# Side-chain chemistry at a minibinder interface with a GGDEF domain-containing protein

The site on this GGDEF domain-containing protein from Oscillospiraceae poses a mixed chemical problem. A helix bearing nonpolar side chains lies beside polar loops and charged groups, so a binder must cover greasy surface while compensating polar atoms for the water it displaces.

Target sequence: MKNKMTEKLFELAYTDSMTEVQNRNAYEERLKKLRKPNANISRITVVVVDVNGLKEINDSYGHFSGDDAIKTVAKALKDTIGLKADIYRIGGDEFVCISESNVLPYISQFKDTIYFINNERLYNLSVSIGYSRFHEKYSKGIDDIICRADEKMYKDKKSKK

Starting minibinder, 65 residues: MTKKEVKQLYKESLEMIDEAIKKSDGEERFLAKALKRATEDMEPTSGSAAQAQKSYKLIKEVLQS

Co-folded model of the target and the binder:
Amino acid sequence: MKNKMTEKLFELAYTDSMTEVQNRNAYEERLKKLRKPNANISRITVVVVDVNGLKEINDSYGHFSGDDAIKTVAKALKDTIGLKADIYRIGGDEFVCISESNVLPYISQFKDTIYFINNERLYNLSVSIGYSRFHEKYSKGIDDIICRADEKMYKDKKSKK
Amino acid sequence: MTKKEVKQLYKESLEMIDEAIKKSDGEERFLAKALKRATEDMEPTSGSAAQAQKSYKLIKEVLQS
């Protein structure tokens, strides 16, 4: 039926088929709304998550292991940060979460979840995380919040090397 | 599956999407264009063989149903 085809097409266009979180298209549409001058970003927290060493996992343990790492991180995000945030997969190894609620306790739960799951994997499952919330004096728009979260994620990545 | 074969699957997916855009209008065309962007953002690597096969099958099923 027309409505079923349109729904399936929408799902495929805006959902990452591997992880079932929202994809880059969905993320870009959310950003268009948050970039409007009248958008209220005062409660926004952005969390940026990167899966470390994905190429090395694939090269050493095969592509199933790389896919498993991505799916595992996505599930951990959904079960923790996702309770208070929208989750987007925007690249092969990168996720962005956007929350309008207090997400900080769930970031801690996510880290704990990854730590305990890693004990059951043949490969080393590791992530880098950065987050930033709106600051009245420093945040000129959503892009400032995103940029700061990304910078903190990159700093976290460097500290783990 | 080789890196070349993965690239070919994404290329074939894009060709199917382009045909769907040509044959559709309104909301269907808008969504097909969005699907094109999602497919172009995928990086064809040998490490993505299973995902590429799954994506190709889903795209084909949706566009030919």

All structures and outcomes described here are computed predictions, and none is an experimental measurement. Each variant mutates the incumbent, the best binder so far, and is compared with it.

## The binder's loop and helix 3

Ser46→Glu scores far below the starting design. The loop serine only grazes target His63, and with glutamate the binder cannot be placed reliably. A longer, charged side chain may fit poorly here, although so slight a contact explains little.

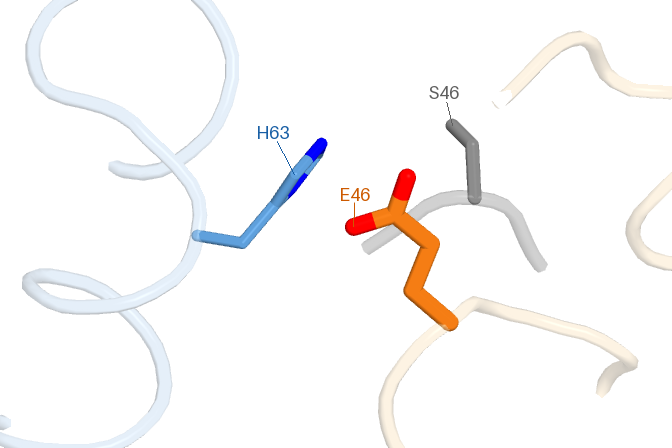
Ser46→Glu is overlaid on the earlier pose near target His63, with the old side chain gray, the new one orange and target residues blue. Here and below, any dashes link polar atoms that lie close in one sampled model; the text counts only contacts that most of the models share.

Lys54→Leu + Leu58→His is predicted to be harmful. In the incumbent's helix 3, Lys54 hydrogen-bonds to the backbone of target Ser17 and Leu58 rests against target Leu12. The variant has no dependable pose. Losing a hydrogen-bond donor or making a nonpolar contact more polar could each be responsible.

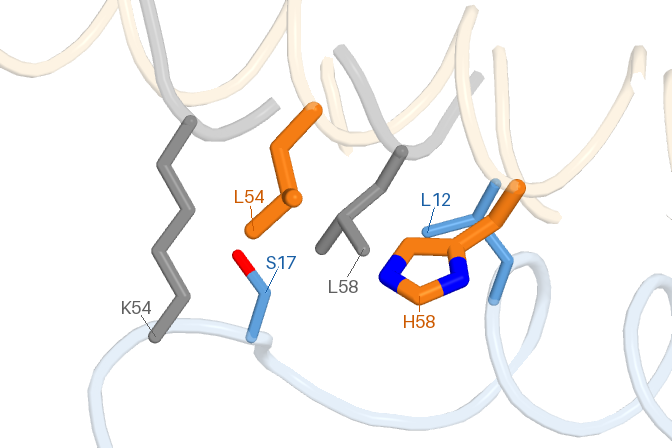
Lys54→Leu + Leu58→His is overlaid on the earlier pose beside target Leu12 and Ser17.

Gly47→Asp scores far above the starting design and becomes the incumbent. The loop glycine brushes target His63 and Asp67, while aspartate brushes only the histidine. New hydrogen bonds appear nearby, from binder Ser48 to target Asp67 and from binder Gln51 to target Asp16 and Arg89. Replacing flexible glycine may settle the loop and align these neighbours.

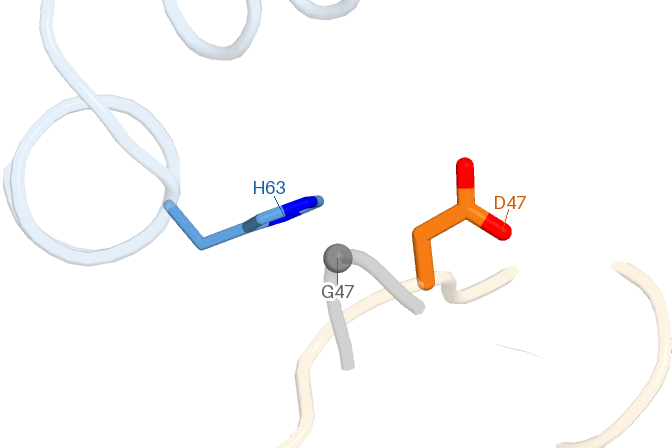
Gly47→Asp is shown with target His63.

## Helix 2 and the target's nonpolar helix

Glu28→Ile + Met42→Asp is predicted to be very harmful. Binder Glu28 lies against target Met5, whereas isoleucine only skims target Leu9. Aspartate loses methionine's faint contacts with target Asp16 and Arg89. The binder shifts, gaining contacts with target Leu12, Ala13 and Asn25 but giving up its packing against target Thr6 and its hydrogen bond to target Asp67. Either mutation could drive the shift.

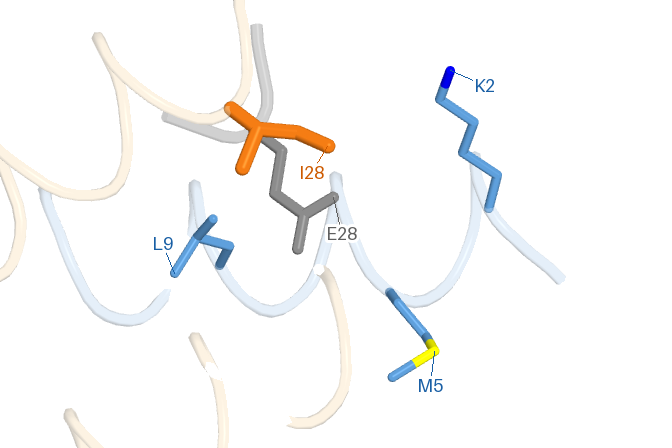
Glu28→Ile is shown with target Lys2, Met5 and Leu9.

Glu28→Lys + Leu35→Tyr + Asp41→Lys + Gln51→Met scores far below the incumbent. No reliable pose emerges, and there are several plausible causes. Two charges reverse, beside target Met5 and Arg24. Bulky tyrosine replaces a leucine nestled among target Leu9, Leu12 and Ala13, and methionine cannot reproduce glutamine's hydrogen bonds to target Asp16 and Arg89.

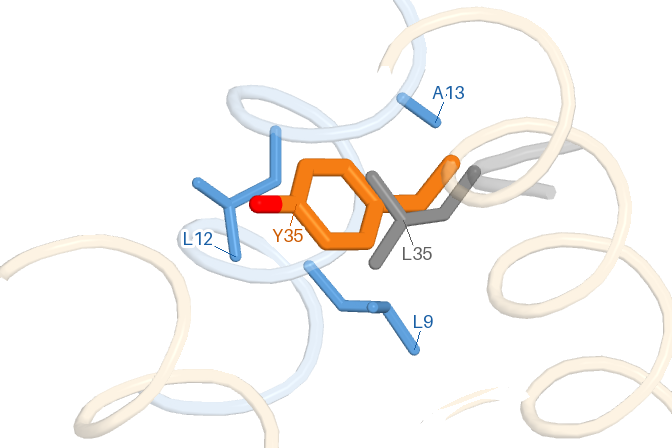
Leu35→Tyr is shown with target Leu9, Leu12 and Ala13.

For Leu35→Arg + Asp47→Phe, the predicted harm is large. Arginine contacts target Leu12 and hydrogen-bonds to its backbone, but loses leucine's packing with target Leu9 and Ala13. Phenylalanine merely grazes target Asn58 and His63. Elsewhere, binder Leu31, Ala34 and Gln51 lose contacts with target Thr6, Tyr14 and Asp16, respectively. A charge probably suits the nonpolar patch poorly, though the loop mutation may contribute.

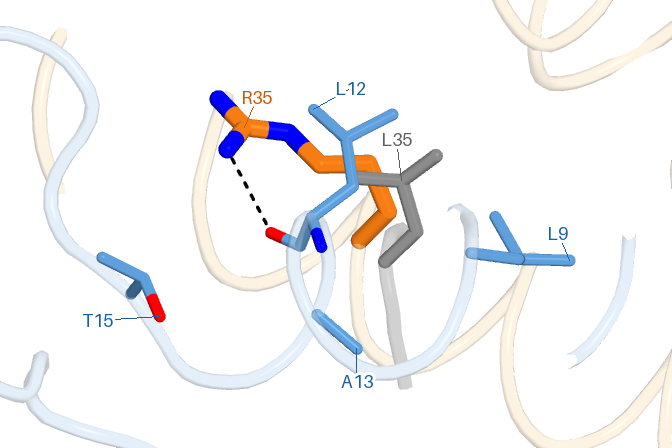
Leu35→Arg is shown with target Leu9, Leu12, Ala13 and Thr15.

Leu35→Gly + Asp47→Glu also scores far below the incumbent, and its placement is uncertain. Glycine removes the side chain covering target Leu9, Leu12 and Ala13 and tends to destabilize helices. That seems more disruptive than lengthening the loop's acid near target His63, but the two effects are not separated.

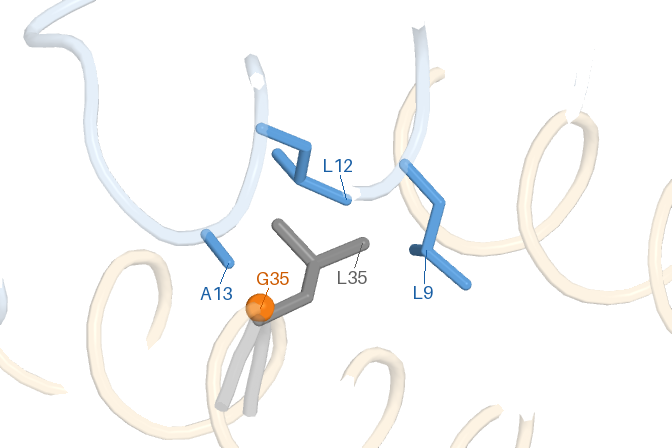
Leu35→Gly is shown with target Leu9, Leu12 and Ala13.

Glu27→Arg is predicted to be strongly harmful. The glutamate sits against target Thr6, while the arginine variant finds no trustworthy pose. Reversed charge or added bulk may be the cause, which this contact alone cannot establish.

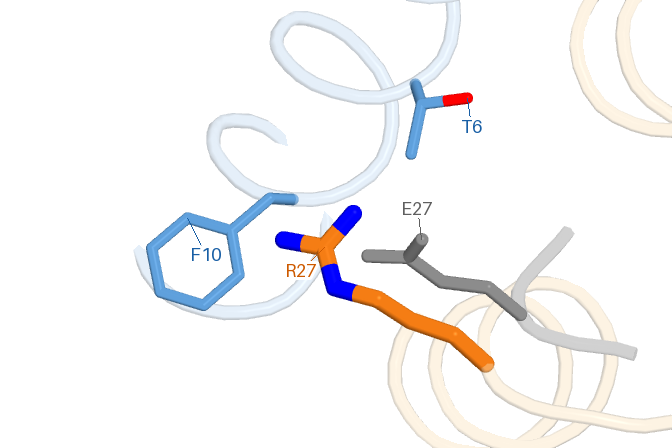
Glu27→Arg is shown with target Thr6 and Phe10.

## Along helix 2 and into helix 3

Met42→Gln + Thr45→Ile scores above the incumbent, and both mutations are carried forward. Position 42 stays marginal, brushing target Ser17 instead of Asp16 and Arg89. Binder Thr45 contacts target Gly91 and shares a backbone hydrogen bond with target Gly92; isoleucine instead packs against both. Binder Ala38 also gains contact with target Ala13, and binder Gln51 a hydrogen bond to target Ser17. Glycines leave their backbone accessible, which may suit a larger nonpolar partner, but neither mutation is tested alone.

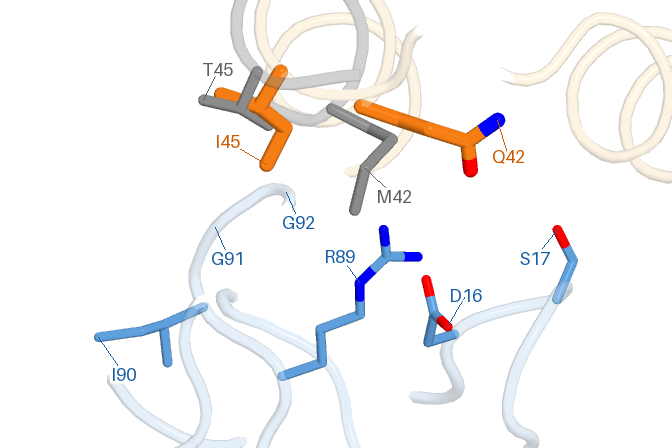
Met42→Gln + Thr45→Ile is shown with target Asp16, Ser17, Arg89, Ile90, Gly91 and Gly92.

Arg37→Lys + Pro44→Lys + Ala49→Pro + Ser55→Thr is predicted to be helpful and supplies the new incumbent. Where arginine simply leans on target Asn25, lysine hydrogen-bonds to it and forms a salt bridge with target Glu28. Binder Pro49 adds packing against target His63 and may stiffen the start of helix 3. Position 44 has no stable target contact with either residue, and binder Thr55 keeps serine's hydrogen bond to target Ser17. The gain belongs to the combination.

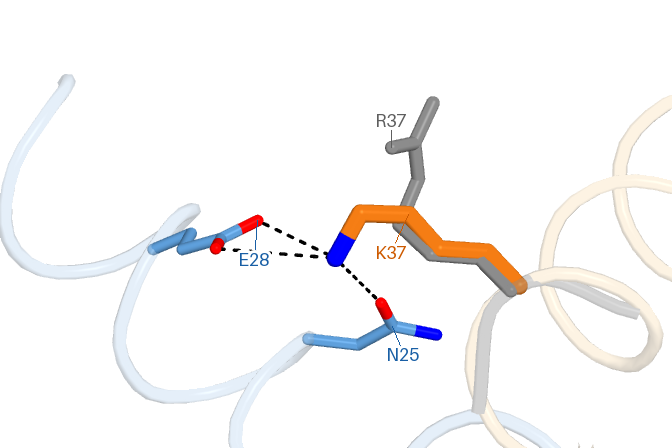
Arg37→Lys is shown with target Asn25 and Glu28.

Glu28→Gly + Phe30→Ala is predicted to be harmless, but brings no gain and is not kept. Binder position 28 trades packing against target Met5 for a light touch on target Leu9, and position 30 loses its glancing contact with target Tyr14. Both side chains appear dispensable here.

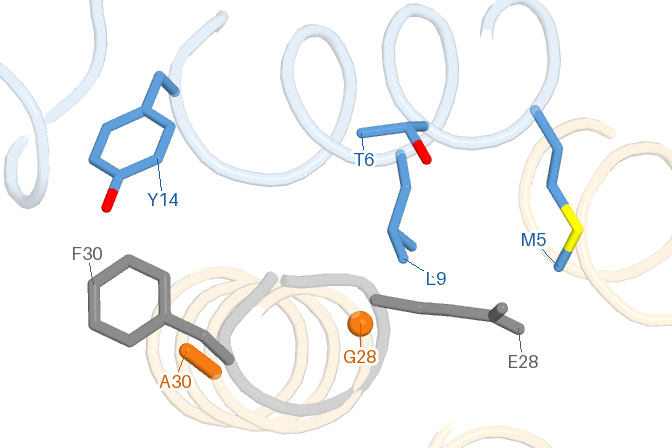
Glu28→Gly + Phe30→Ala is shown with target Met5, Thr6, Leu9 and Tyr14.

Lys37→Glu scores about level with the incumbent, which stays. Glutamate only grazes target Asn25, losing both the hydrogen bond and the salt bridge to target Glu28. Meanwhile, binder Asp41 gains packing and a salt bridge with target Arg24. Either this pair compensates or the lysine's bonds contribute little.

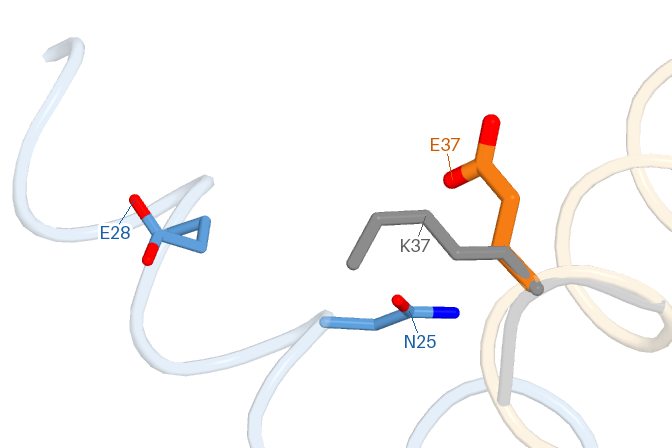
Lys37→Glu is shown with target Asn25 and Glu28.

## The loop and its flanking helices

Ser48→Asp + Pro49→Thr scores below the incumbent. Aspartate contacts target Met18 but replaces serine's hydrogen bond to target Asp67 with a close approach of two negative charges. Threonine loses proline's packing against target His63, and the incumbent's backbone hydrogen bond from Asp47 to that histidine disappears. Repulsion and a looser loop are both plausible costs.

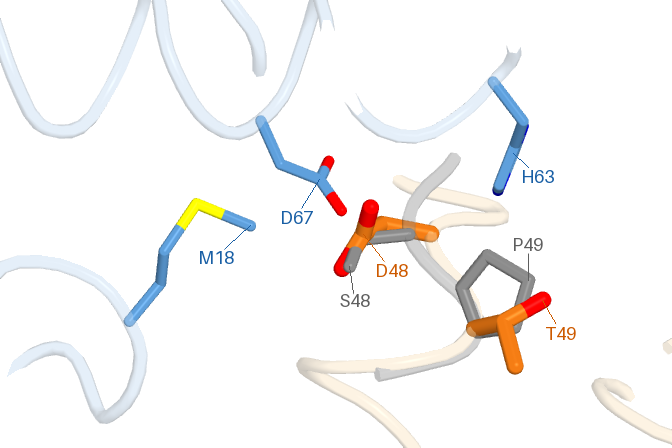
Ser48→Asp + Pro49→Thr is shown with target Met18, His63 and Asp67.

Glu27→Leu + Phe30→Gly + Lys37→Ala + Ile45→Lys is predicted to be harmful. Leucine reaches target Thr6, which the incumbent's Glu27 no longer contacts steadily, while glycine loses a faint touch on target Tyr14. Alanine gives up the bonds to target Asn25 and Glu28, and binder Lys45 covers target Gly91 but not Gly92. Binder Leu35 regains target Leu9 as binder Ala38 leaves target Ala13. Earlier tolerance at positions 30 and 37 makes position 45 a suspect, though position 27 or a helix-weakening glycine could also matter.

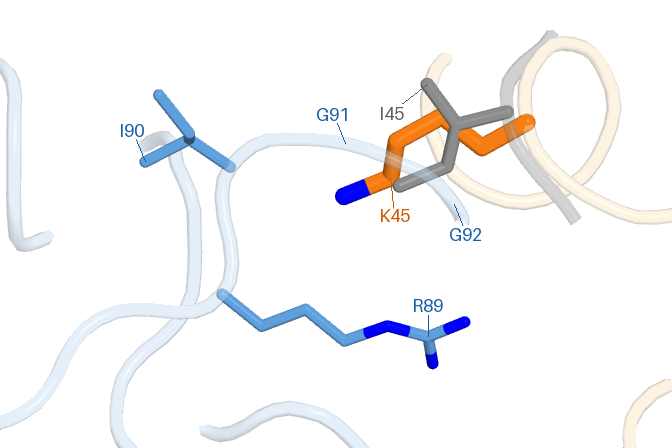
Ile45→Lys is shown with target Arg89, Ile90, Gly91 and Gly92.

Leu58→Tyr is predicted to be harmless, leaving the incumbent in place. Both side chains lie against target Leu12, suggesting room for an aromatic ring without any benefit from it.

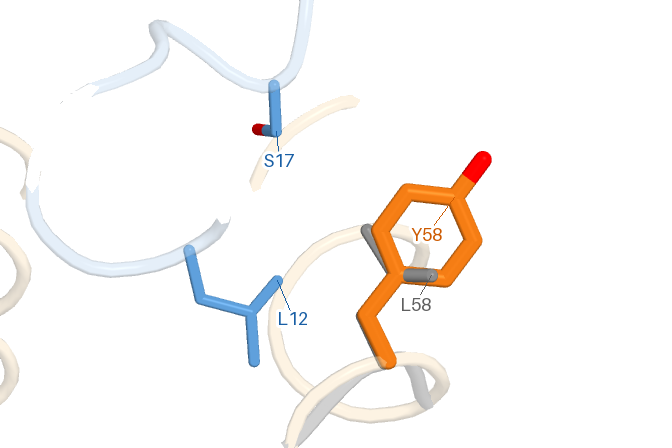
Leu58→Tyr is shown with target Leu12 and Ser17.

Asp47→Gly + Ser48→Asp + Pro49→Ser + Gln53→Lys scores below the incumbent. Positions 47 and 49 both release target His63. Binder Asp48 presses against target Met18 and Asp67, again putting like charges where a hydrogen bond stood, and position 53 remains without a lasting contact. Binder Gln42 gains a hydrogen bond to target Ser17, but binder Gln51 loses one to target Arg89. Disruption around the loop is the likeliest explanation.

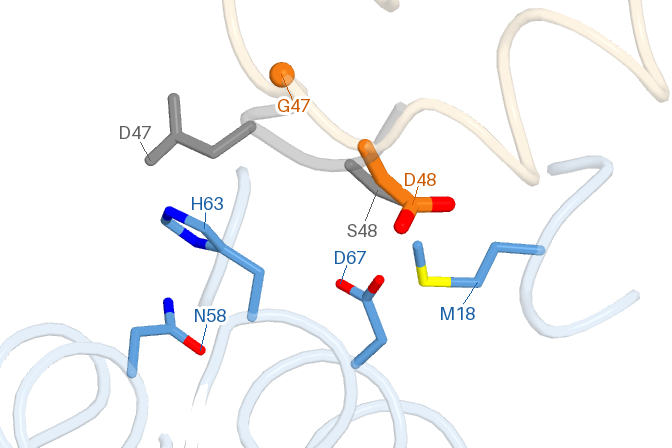
Asp47→Gly + Ser48→Asp is shown with target Met18, Asn58, His63 and Asp67.

## The whole interface

The best design carries Arg37→Lys + Met42→Gln + Pro44→Lys + Thr45→Ile + Gly47→Asp + Ala49→Pro + Ser55→Thr. It scores far above the start, and its interface is predicted with confidence.

Final sequence: MTKKEVKQLYKESLEMIDEAIKKSDGEERFLAKALKKATEDQEKISDSPAQAQKTYKLIKEVLQS

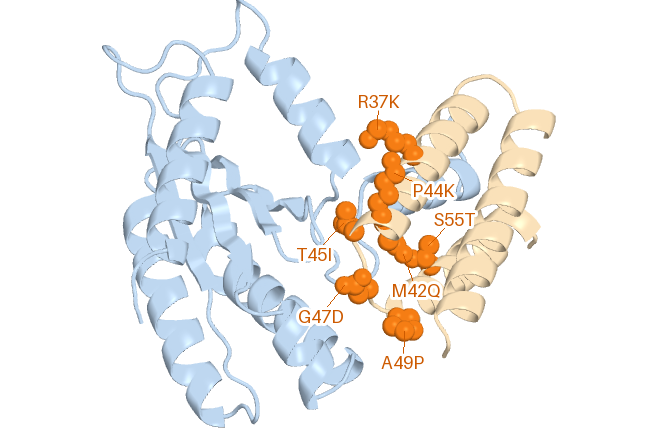
The final complex has the target in pale blue, the binder in pale orange and side chains that differ from the start as orange spheres.

The predictions favor nonpolar coverage of the target helix around Leu9, Leu12 and Ala13, supplied by binder Leu31, Ala34, Leu35, Ala38, Val62 and either leucine or tyrosine at position 58. Binder Ile45 extends that coverage to the target's glycine pair. For the target's Asp16, Ser17 and Arg89, they favor hydrogen-bonding partners such as binder Gln51, Lys54 and Thr55. Near target His63 and Asp67, they favor aspartate over glycine at binder position 47, the only gain isolated to one mutation, followed by a small hydroxyl side chain at 48 and proline at 49.

Binder positions 28, 30 and 37 tolerate some change. The predictions disfavor glutamate at 46 and arginine at 27 and, on the evidence of combined mutations, replacing Leu35 or placing an acid at 48 beside target Asp67.